Designing a nanobody against zebrafish WDR83

The target is WD repeat domain-containing protein 83 (wdr83) from Danio rerio: MAFPQPRPQAPQLPQHLWRTVDCQQGAVRAVRFNADGNYLLTCGSDKSLKLWSVSRGTLLKTYSGHGYEVLDADGSYDNSQLCSCSSDKTVILWDVASGQVTRKLRGHAGKVNCVQFNEEATVMLSGSIDGTVRCWDTRSRRMEPIQILDESQDGISSLKVSEHELLTGSVDGRVRRYDLRMGQLQVDYIGSPITCVCFSRDGQCTLSSSLDSTVRLLDKSTGEMLGEYSGHVNKGYKLDCCLTDKDTHVLSCSEDGHVYYWDLVEGSLTLKLPVGKAVVQSLSFHPTEPRLLTSMEGRVQVWGAEPEDAAENES

The starting binder is a nanobody of 123 residues: QVQLVETGGGLVQPGGSLRLSCTASGFTFSEYWMNWVRQAPGKGLEWLSGISSGGSYTSYADSVKGRFTISRDNAKNTLYLQMNSLQPDDTAVYFCARSGWYGDSHLGYFDYWGQGTQVTVSS

The predicted pose of the binder on its target:
Amino acid sequence: MAFPQPRPQAPQLPQHLWRTVDCQQGAVRAVRFNADGNYLLTCGSDKSLKLWSVSRGTLLKTYSGHGYEVLDADGSYDNSQLCSCSSDKTVILWDVASGQVTRKLRGHAGKVNCVQFNEEATVMLSGSIDGTVRCWDTRSRRMEPIQILDESQDGISSLKVSEHELLTGSVDGRVRRYDLRMGQLQVDYIGSPITCVCFSRDGQCTLSSSLDSTVRLLDKSTGEMLGEYSGHVNKGYKLDCCLTDKDTHVLSCSEDGHVYYWDLVEGSLTLKLPVGKAVVQSLSFHPTEPRLLTSMEGRVQVWGAEPEDAAENES
Amino acid sequence: QVQLVETGGGLVQPGGSLRLSCTASGFTFSEYWMNWVRQAPGKGLEWLSGISSGGSYTSYADSVKGRFTISRDNAKNTLYLQMNSLQPDDTAVYFCARSGWYGDSHLGYFDYWGQGTQVTVSS
């Protein structure tokens, strides 16, 4: 009598649609989980920022104050503050509960493409088409940046902060990593305009997407390329990329209406998730669960690793 | 109002060179990607070259790579196309065109165009 062989466990990848949210914000330029993954932020071409419950799919608050499209946003670790950036060249700091603007920060000479709090929410960092990264003190009443980083030869497309490190991607084809304590800078040359950067969950790798339709995984300390992922379409849009909650797969948006999943180590395509028939412009992966947000035009979708129960709340 | 005005077209002999200029007004030039596009007689539009807002990234169609050079001077709000080794099939109206960087800068979505300048290459 033969004993059954253990079956390989399938990866827990978000591929089942749980919710669709019609945001009524025009095009949604960016979608972001908050720090604990229970809320999501939507950045509208209609100049609005909105906060939603992930589990219920319901609108919680609308933040109005930008004069042009909202391009990116972030929530503080304690859920007390939001930051956002816009084509109006400003960065806004919001009080979540009141919806009030705490600061409207000017100084960038062009559209502000990306914004993030540091881990302690003592600093906001913003990157602009003007080629600068600006650091803003969240607790000071001063309206001037505490630091300006002007190493880039073209616009900043993406930035991420982890511990004492700042990762930036630029149209000049370079990924830059700043050690903010020591003032050191490492530059990795990709050769095509960068659209998105992020750290791996374990902090040992960096991931970048670029307009040559390629996502690259680099060793953080040496800049050595560890992986290269292609087959998707990224030729003219600032598309997001990320790693899964457990660093098992690489994800990218695509202009062909899909989200692509590659095995991190093997580099092989694992899943080509059909989101729709337009450009998938933004994605965000849950901090600890296999759950994904996607944006396509004015629609945000929440994806999970298993089918959601058919029973719904009565409306 | 947005204006793009091309200059520098004209008649040139095969093998010759020409430098086109495009002067921009009515918008912040340094915030936009810029492009050169041409239309030969009886033909459709052909994208030739693009340049990023800061000028650090350039791209070219295979038909002109190595012969044409795109550049910009953001202080003068001016886009350039240096055209070398011109041949009769380069005869066309040449347009400069503005595109956005993110979400609206795909090759099919140029939002403002110049009036064009005629380039004629004949022996």
């Amino acid at each position: 009598m033969a004993f059954p062989q253990p079956r390989p466990q399938a990866p827990q990848l978000p591929q089942h649609l749980w919710r669709t949210v019609d945001c009524q914000q025009g095009a949604v330029r960016a979608v972001r989980f908050n720090a604990d993954g229970n809320y999501l932020l939507t950045c509208g071409s209609d100049k609005s920022l909105k906060l939603w419950s992930v589990s219920r799919g319901t609108l919680l608050k609308t933040y109005s104050g930008h004069g042009y499209e909202v391009l990116d946003a972030d929530g503080s670790y304690d859920n007390s503050q939001l930051c956002s950036c816009s084509s109006d060249k400003t960065v806004i700091l919001w009080d979540v509960a009141s919806g009030q603007v705490t600061r409207k920060l000017r100084g960038h000479a062009g559209k502000v493409n990306c914004v993030q709090f540091n881990e302690e929410a003592t600093v906001m960092l913003s990157g602009s088409i003007d080629g600068t990264v600006r650091c803003w003190d969240t607790r000071s009443r001063r309206m001037e940046p505490i630091q300006i980083l002007d190493e880039s030869q073209d616009g900043i497309s993406s930035l991420k902060v982890s511990e004492h490190e700042l990762l930036t991607g630029s149209v000049d084809g370079r990924v830059r990593r700043y050690d903010l304590r020591m003032g050191q800078l490492q530059v990795d040359y990709i050769g095509s305009p960068i659209t998105c950067v992020c750290f791996s969950r374990d902090g040992q790798c960096t991931l970048s997407s670029s307009l040559d339709s390629t996502v690259r995984l680099l060793d953080k300390s040496t800049g050595e390329m560890l992986g290269e992922y292609s087959g998707h379409v990224n030729k003219g849009y600032k598309l997001d990329c990320c790693l899964t909650d457990k660093d098992t797969h690489v994800l990218s948006c695509s202009e062909d209406g899909h989200v692509y999943y590659w095995d991190l180590v093997e580099g092989s395509l694992t899943l080509k998730l059909p989101v729709g028939k337009a450009v998938v412009q933004s994605l965000s992966f849950h901090p600890t669960e296999p759950r994904l947000l996607t944006s396509m035009e004015g629609r945000v979708q929440v994806w999970g690793a298993e089918p959601e129960d058919a029973a719904e709340n009565e409306s | 109002q947005v204006q793009l005005v091309e200059t520098g077209g004209g008649l040139v002999q095969p093998g010759g060179s020409l430098r086109l200029s495009c002067t921009a007004s009515g918008f912040t030039f340094s915030e936009y990607w810029m492009n050169w596009v041409r239309q030969a007689p009886g033909k459709g539009l052909e994208w030739l070259s693009g340049i990023s807002s800061g000028g650090s990234y350039t791209s070219y169609a295979d038909s002109v790579k190595g012969r044409f050079t795109i550049s910009r001077d953001n202080a003068k709000n001016t886009l350039y196309l240096q055209m070398n080794s011109l041949q009769p099939d380069d005869t066309a109206v040449y347009f400069c065109a503005r595109s956005g960087w993110y979400g609206d800068s795909h090759l099919g979505y140029f939002d403002y165009w110049g009036q064009g300048t005629q380039v004629t290459v004949s022996s």

At the starting site, the binder's CDR2 loop surrounds target Asp154 with hydrogen bonds. Binder Trp33 and Trp101 rest against target Val171, binder Tyr57 meets target Pro193, and binder Glu31 forms a salt bridge with target Lys89. Numbering runs sequentially along each chain and follows no antibody scheme.

All structures and outcomes here are computed, and none is measured in an experiment. Each mutant alters the working design, meaning the best binder so far, and is compared with it.

Are Glu31Thr, Gly100Glu and Trp101Ile together likely to hurt the interaction? No, they are predicted to help greatly. In CDR1, Thr31 gives up the salt bridge to target Lys89 and fits against target Ala109, Gly110, Ile129 and Asp130. In CDR3, Glu100 gains a backbone hydrogen bond to target Lys111, while Ile101 loses the tryptophan's packing with target Val171 and Leu211 and only grazes Gly236. The compact threonine may suit its patch better, but no change is isolated. All three enter the working design.

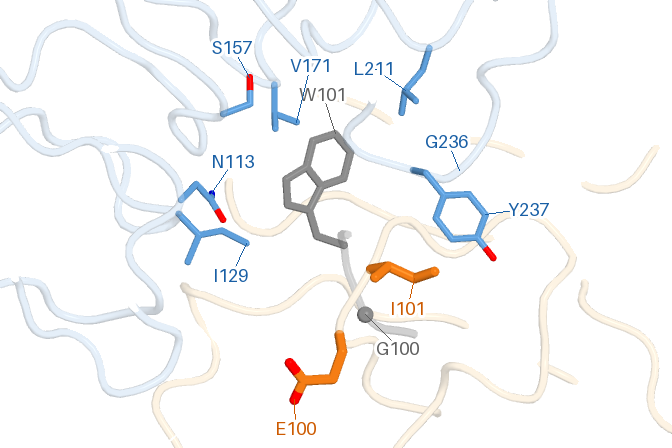
Trp101Ile and Gly100Glu near target Ile129, Val171, Leu211 and Gly236, with old side chains gray, new ones orange and target residues blue. The close-ups each come from a single predicted structure, whose polar contacts are dashed; the text goes by what most predictions agree on, which may be fewer bonds.

Does Glu100Pro with Gly103Trp weaken binding? Yes, in the prediction it does. Proline, which restricts the backbone and has no amide hydrogen, loses the hydrogen bond to target Lys111. Where glycine has no stable contact, Trp103 spreads over target Ser157, Val171, Thr195, Leu211, Tyr237 and Lys238, but binder Tyr109 lets go of target Tyr237. The losses may outweigh the new packing, and neither change is kept.

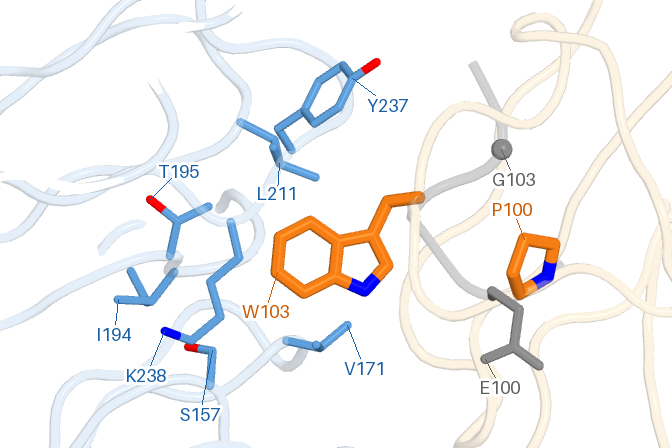
Gly103Trp and Glu100Pro, with target Ser157, Val171, Leu211, Tyr237 and Lys238.

If Asp104Val is introduced, is binding predicted to drop? No, it is predicted to stay about level. Both residues only brush target Lys235, so the charge seems to contribute little here. Binder Trp33 and Tyr102 pick up contacts elsewhere without evident benefit, and the working design keeps Asp104.

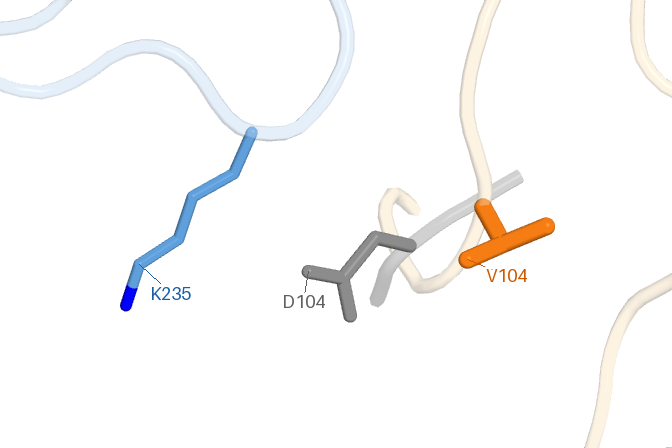
Asp104Val beside target Lys235.

How do Ser30Arg and Asp104Glu alter the interaction? The modelled interaction is enhanced. Arg30 lightly reaches target Ala109 and Asp130, where serine has no lasting contact. Glu104 turns a glancing contact with target Lys235 into a hydrogen bond between the two backbones. Better seating of CDR3 or attraction between arginine and aspartate could explain the gain, and both changes carry forward.

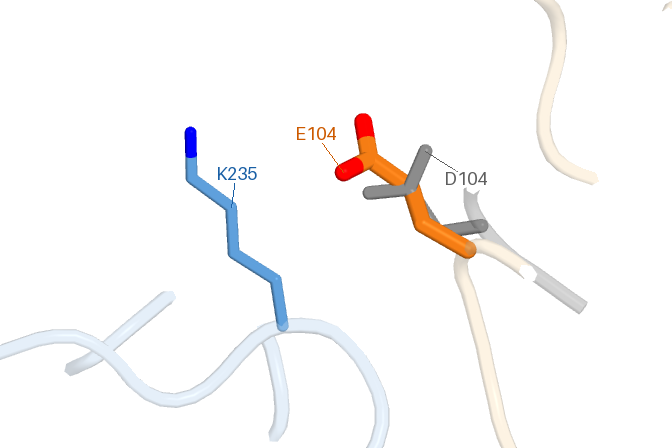
Asp104Glu beside target Lys235.

Would the Thr28Tyr mutant bind better or worse than the working design? Worse, by prediction. Threonine skims target Lys89 and Ala109, whereas tyrosine presses against Ala109. Binder Thr31 exchanges that alanine for target Ile129, and binder Ser53 loses its packing with Ile129. The large ring may disturb its neighbors' fit, so Thr28 stays.

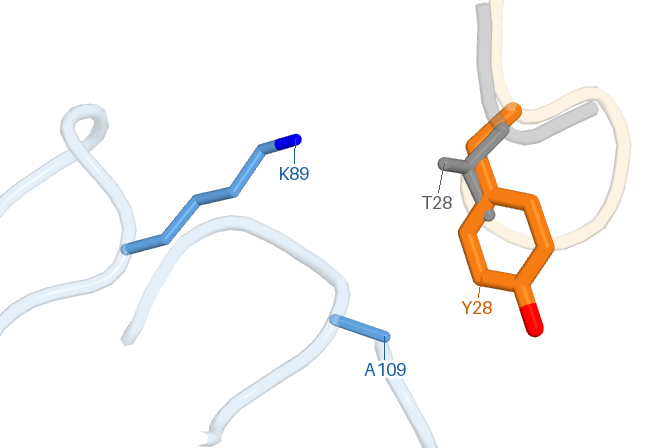
Thr28Tyr near target Lys89 and Ala109.

Do Gly103Trp and Ser105Leu make this a weaker binder? No, the two designs are predicted to be roughly equivalent. Trp103 replaces the glycine's faint contacts with packing against target Arg29, Leu71, Tyr237 and Lys238. Leu105 meets target Leu211 and Gly236, where serine holds nothing. The contacts do not explain why this added packing brings no gain. Neither change is kept.

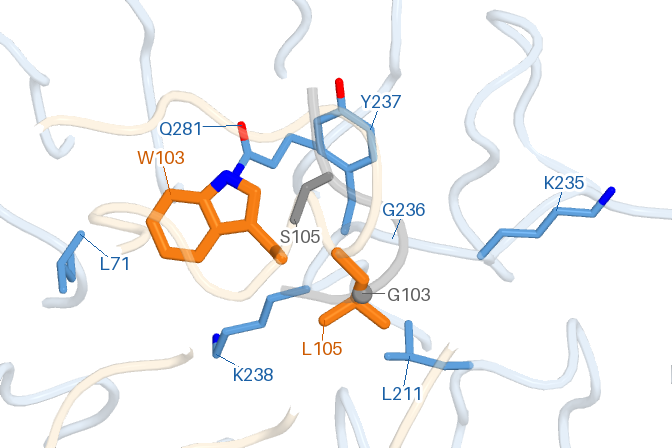
Gly103Trp and Ser105Leu near target Leu71, Leu211, Gly236 and Tyr237, with the old binder overlaid on the new pose.

Is Thr28Ile with Gly103Trp likely to hurt the interaction? No, it is expected to stay about the same. Ile28 firms up the light contact with target Ala109, and Trp103 covers the patch that includes target Val171, Leu211 and Lys238. Binder Tyr102 leaves Lys238 and gains target Asn113 and Ile129, so the adjacent rings may partly be trading surface. The working design is unchanged.

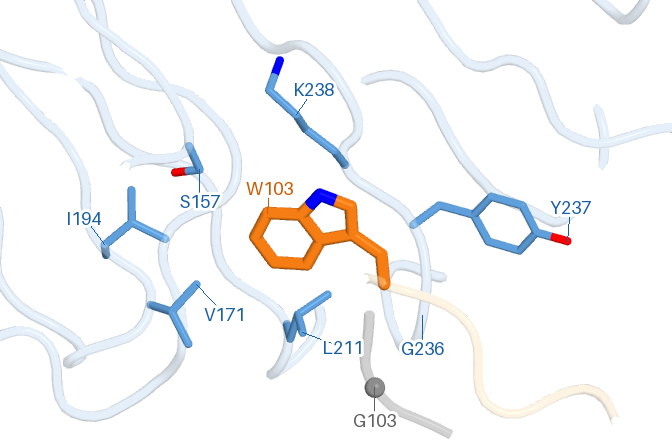
Gly103Trp near target Ser157, Val171, Leu211 and Lys238, with the old binder overlaid on the new pose.

Does combining Ile101Asp, Tyr102Glu and Gly103Trp weaken binding? No, it strengthens predicted binding. Tyr102 lies against target Val171 and Lys238, whereas Glu102 settles against target Ile129 and Lys111 and forms a salt bridge with that lysine. Trp103 takes over the vacated surface and also reaches target Ser157, Thr195, Leu211 and Tyr237. Asp101 only brushes target Arg29 and Lys111.

Since the earlier mutants containing Trp103 bring no gain, a plausible reading is that the tryptophan pays off when acidic neighbors engage the lysine and leave it room. All three changes join the working design.

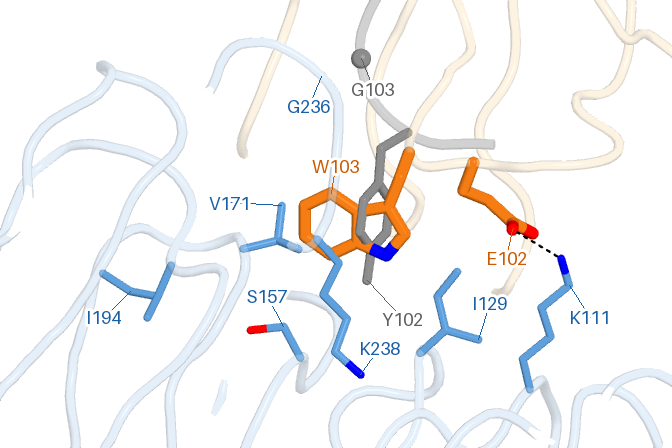
Tyr102Glu and Gly103Trp near target Lys111, Ile129, Val171 and Lys238, with the old binder overlaid on the new pose.

If Ser105Met is introduced, is binding predicted to drop? No, it is predicted to hold about level. Neither residue keeps a contact with the target, so the longer, more hydrophobic side chain apparently has nothing to grip. Ser105 stays.

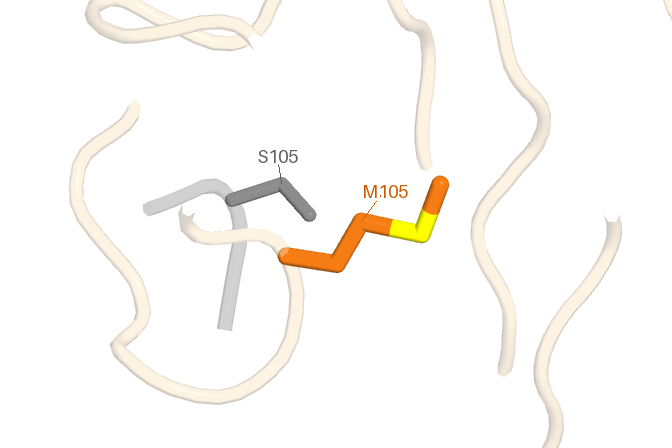
Ser105Met, with no target residue close enough to draw.

How does Ser105Met alter the interaction when paired with Ser56Thr? The pair leaves the modelled interaction essentially unaltered. Thr56 keeps a hydroxyl and the serine's hydrogen bonds to target Asp154. It adds packing with target Gln153 but loses a hydrogen bond to the backbone of target Val171, perhaps an even exchange. Met105 again finds no partner, and the pair is set aside.

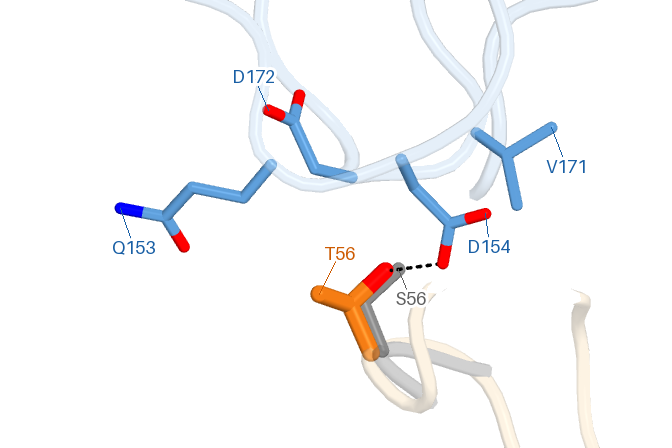
Ser56Thr among target Gln153, Asp154, Val171 and Asp172.

Would the Glu102Leu mutant bind better or worse than the working design? Slightly worse, in the prediction. Leucine cannot form the salt bridge with target Lys111, and it leaves that residue and Ile129 for target Leu211. Binder Trp33 and Trp103 both lose contact with target Val171. This single change suggests that the glutamate helps modestly, through its charge and by positioning the loop. Glu102 stays.

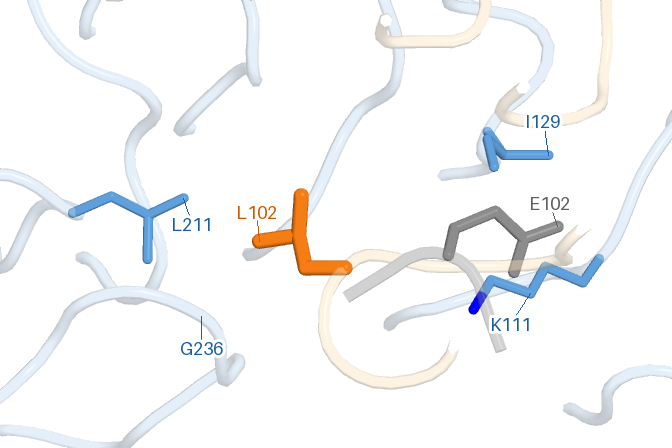
Glu102Leu, with target Lys111, Ile129, Leu211 and Gly236.

Is Ser56Thr on its own likely to hurt the interaction? No, predicted binding is much the same. Threonine again gains target Gln153, gives up the bond to target Val171 and preserves the hold on target Asp154. Either small hydroxyl side chain seems to serve, and the change is not adopted from this mutant.

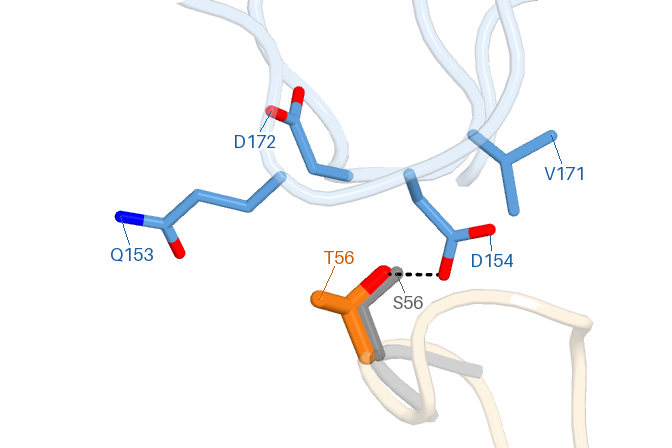
Ser56Thr beside target Asp154, with Gln153, Val171 and Asp172 nearby.

Do Ser56Thr, His106Phe and Tyr109Ser together weaken binding? No, they slightly strengthen it in the model. Thr56 makes the same exchange as before, and positions 106 and 109 have no stable target contact before or after. Binder Glu102 gains a hydrogen bond to target Asn113. Because Ser56Thr alone is neutral, the CDR3 changes may act indirectly on loop shape, though the contacts do not establish this. All three carry forward.

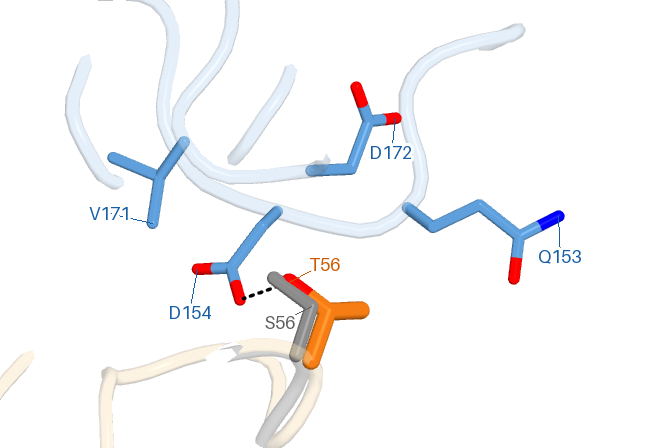
Ser56Thr, with target Gln153, Asp154, Val171 and Asp172.

If Glu100Pro is now introduced alone, is binding predicted to drop? No, it is predicted to stay about level. In this working design Glu100 has no persistent target contact, so proline has no bond to Lys111 to remove, which may explain the difference from the earlier proline mutant. Binder Trp103 loses target Val171 and Leu211, perhaps offset by binder Phe106 reaching Leu211 and binder Glu104 pairing with target Arg29. Glu100 stays.

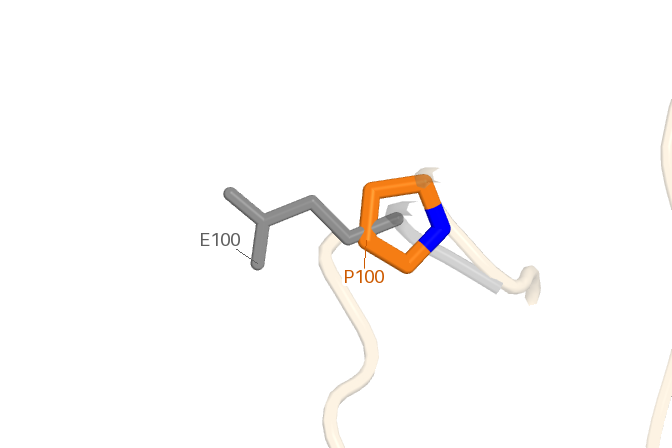
Glu100Pro, with no target residue near enough to show.

How do Ser53Val and Glu102Tyr alter the interaction? The predicted interaction is diminished. Val53 still touches target Ile129 but, lacking a hydroxyl, bonds to target Asp154 only through its backbone. Tyr102 abandons target Lys111, Asn113 and Ile129 for Leu211, Lys235 and Gly236, and binder Trp103 slips off target Ser157 and Val171. The echo of Glu102Leu points to the lost glutamate, although the valine may share the blame. Neither change is kept.

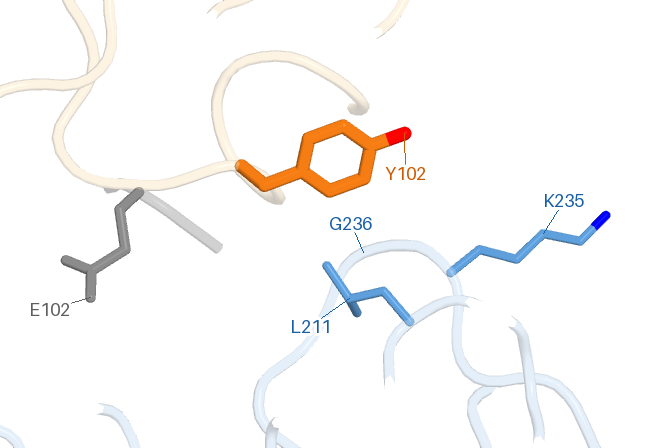
Glu102Tyr near target Leu211, Lys235 and Gly236, with the old binder overlaid on the new pose.

Does Ser105Met make the present working design a weaker binder? No, the two are computed to be about equivalent. Methionine, like serine, makes no lasting target contact. Binder Glu102 loses its bond to target Asn113 and binder Leu107 parts from target Tyr237, which suggests that neither contact is essential. Ser105 is retained.

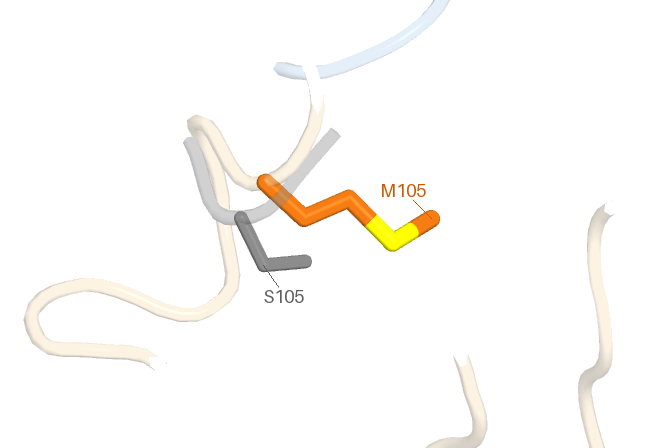
Ser105Met, with no target residue within drawing range.

Is Ser59Tyr likely to hurt the interaction? No, it is expected to stay about the same. Neither residue holds the target. Elsewhere, binder Asp101 and Glu104 gain salt bridges with target Arg29, but Asp101 also nears the like charge of target Glu69, and binder Glu102 and Trp103 shed some contacts. These shifts may cancel, and Ser59 stays.

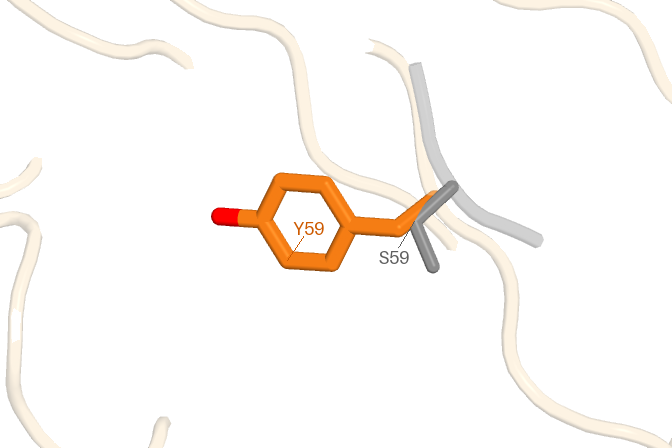
Ser59Tyr, with no target residue close enough to draw.

The best design overall is the one completed by Ser56Thr, His106Phe and Tyr109Ser. Relative to the start it also carries Ser30Arg, Glu31Thr, Gly100Glu, Trp101Asp, Tyr102Glu, Gly103Trp and Asp104Glu. It is predicted to bind far better than the starting nanobody, and its interface is modelled with confidence.

Its sequence is: QVQLVETGGGLVQPGGSLRLSCTASGFTFRTYWMNWVRQAPGKGLEWLSGISSGGTYTSYADSVKGRFTISRDNAKNTLYLQMNSLQPDDTAVYFCARSEDEWESFLGSFDYWGQGTQVTVSS

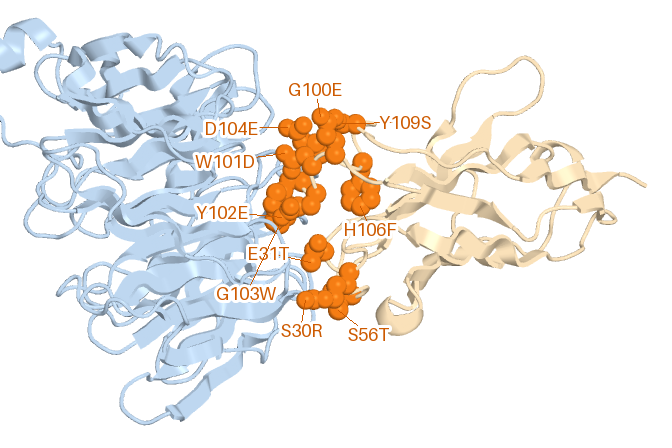
The whole final complex, with the target pale blue, the binder pale orange and side chains that differ from the start as orange spheres.

Against this target, the predictions favor a CDR2 whose small residues at 52 to 56 wrap target Asp154 in hydroxyl and backbone hydrogen bonds, with serine or threonine about equally suitable at 56. Binder Trp33 and Tyr57 supply aromatic packing nearby, although neither is varied. In CDR1, the favored designs set a compact threonine at 31 against target Ala109, Gly110 and Asp130.

In CDR3, the predictions favor acidic residues at 101 and 102 facing target Lys111, together with a tryptophan at 103 across the surface around target Val171, Leu211 and Tyr237. Binder Glu104 adds contact with that tyrosine. They disfavor a bulky tyrosine at 28 and the uncharged replacements tried for Glu102, and they give no reason to put proline at 100, remove the hydroxyl at 53, or enlarge the side chains at 59 and 105.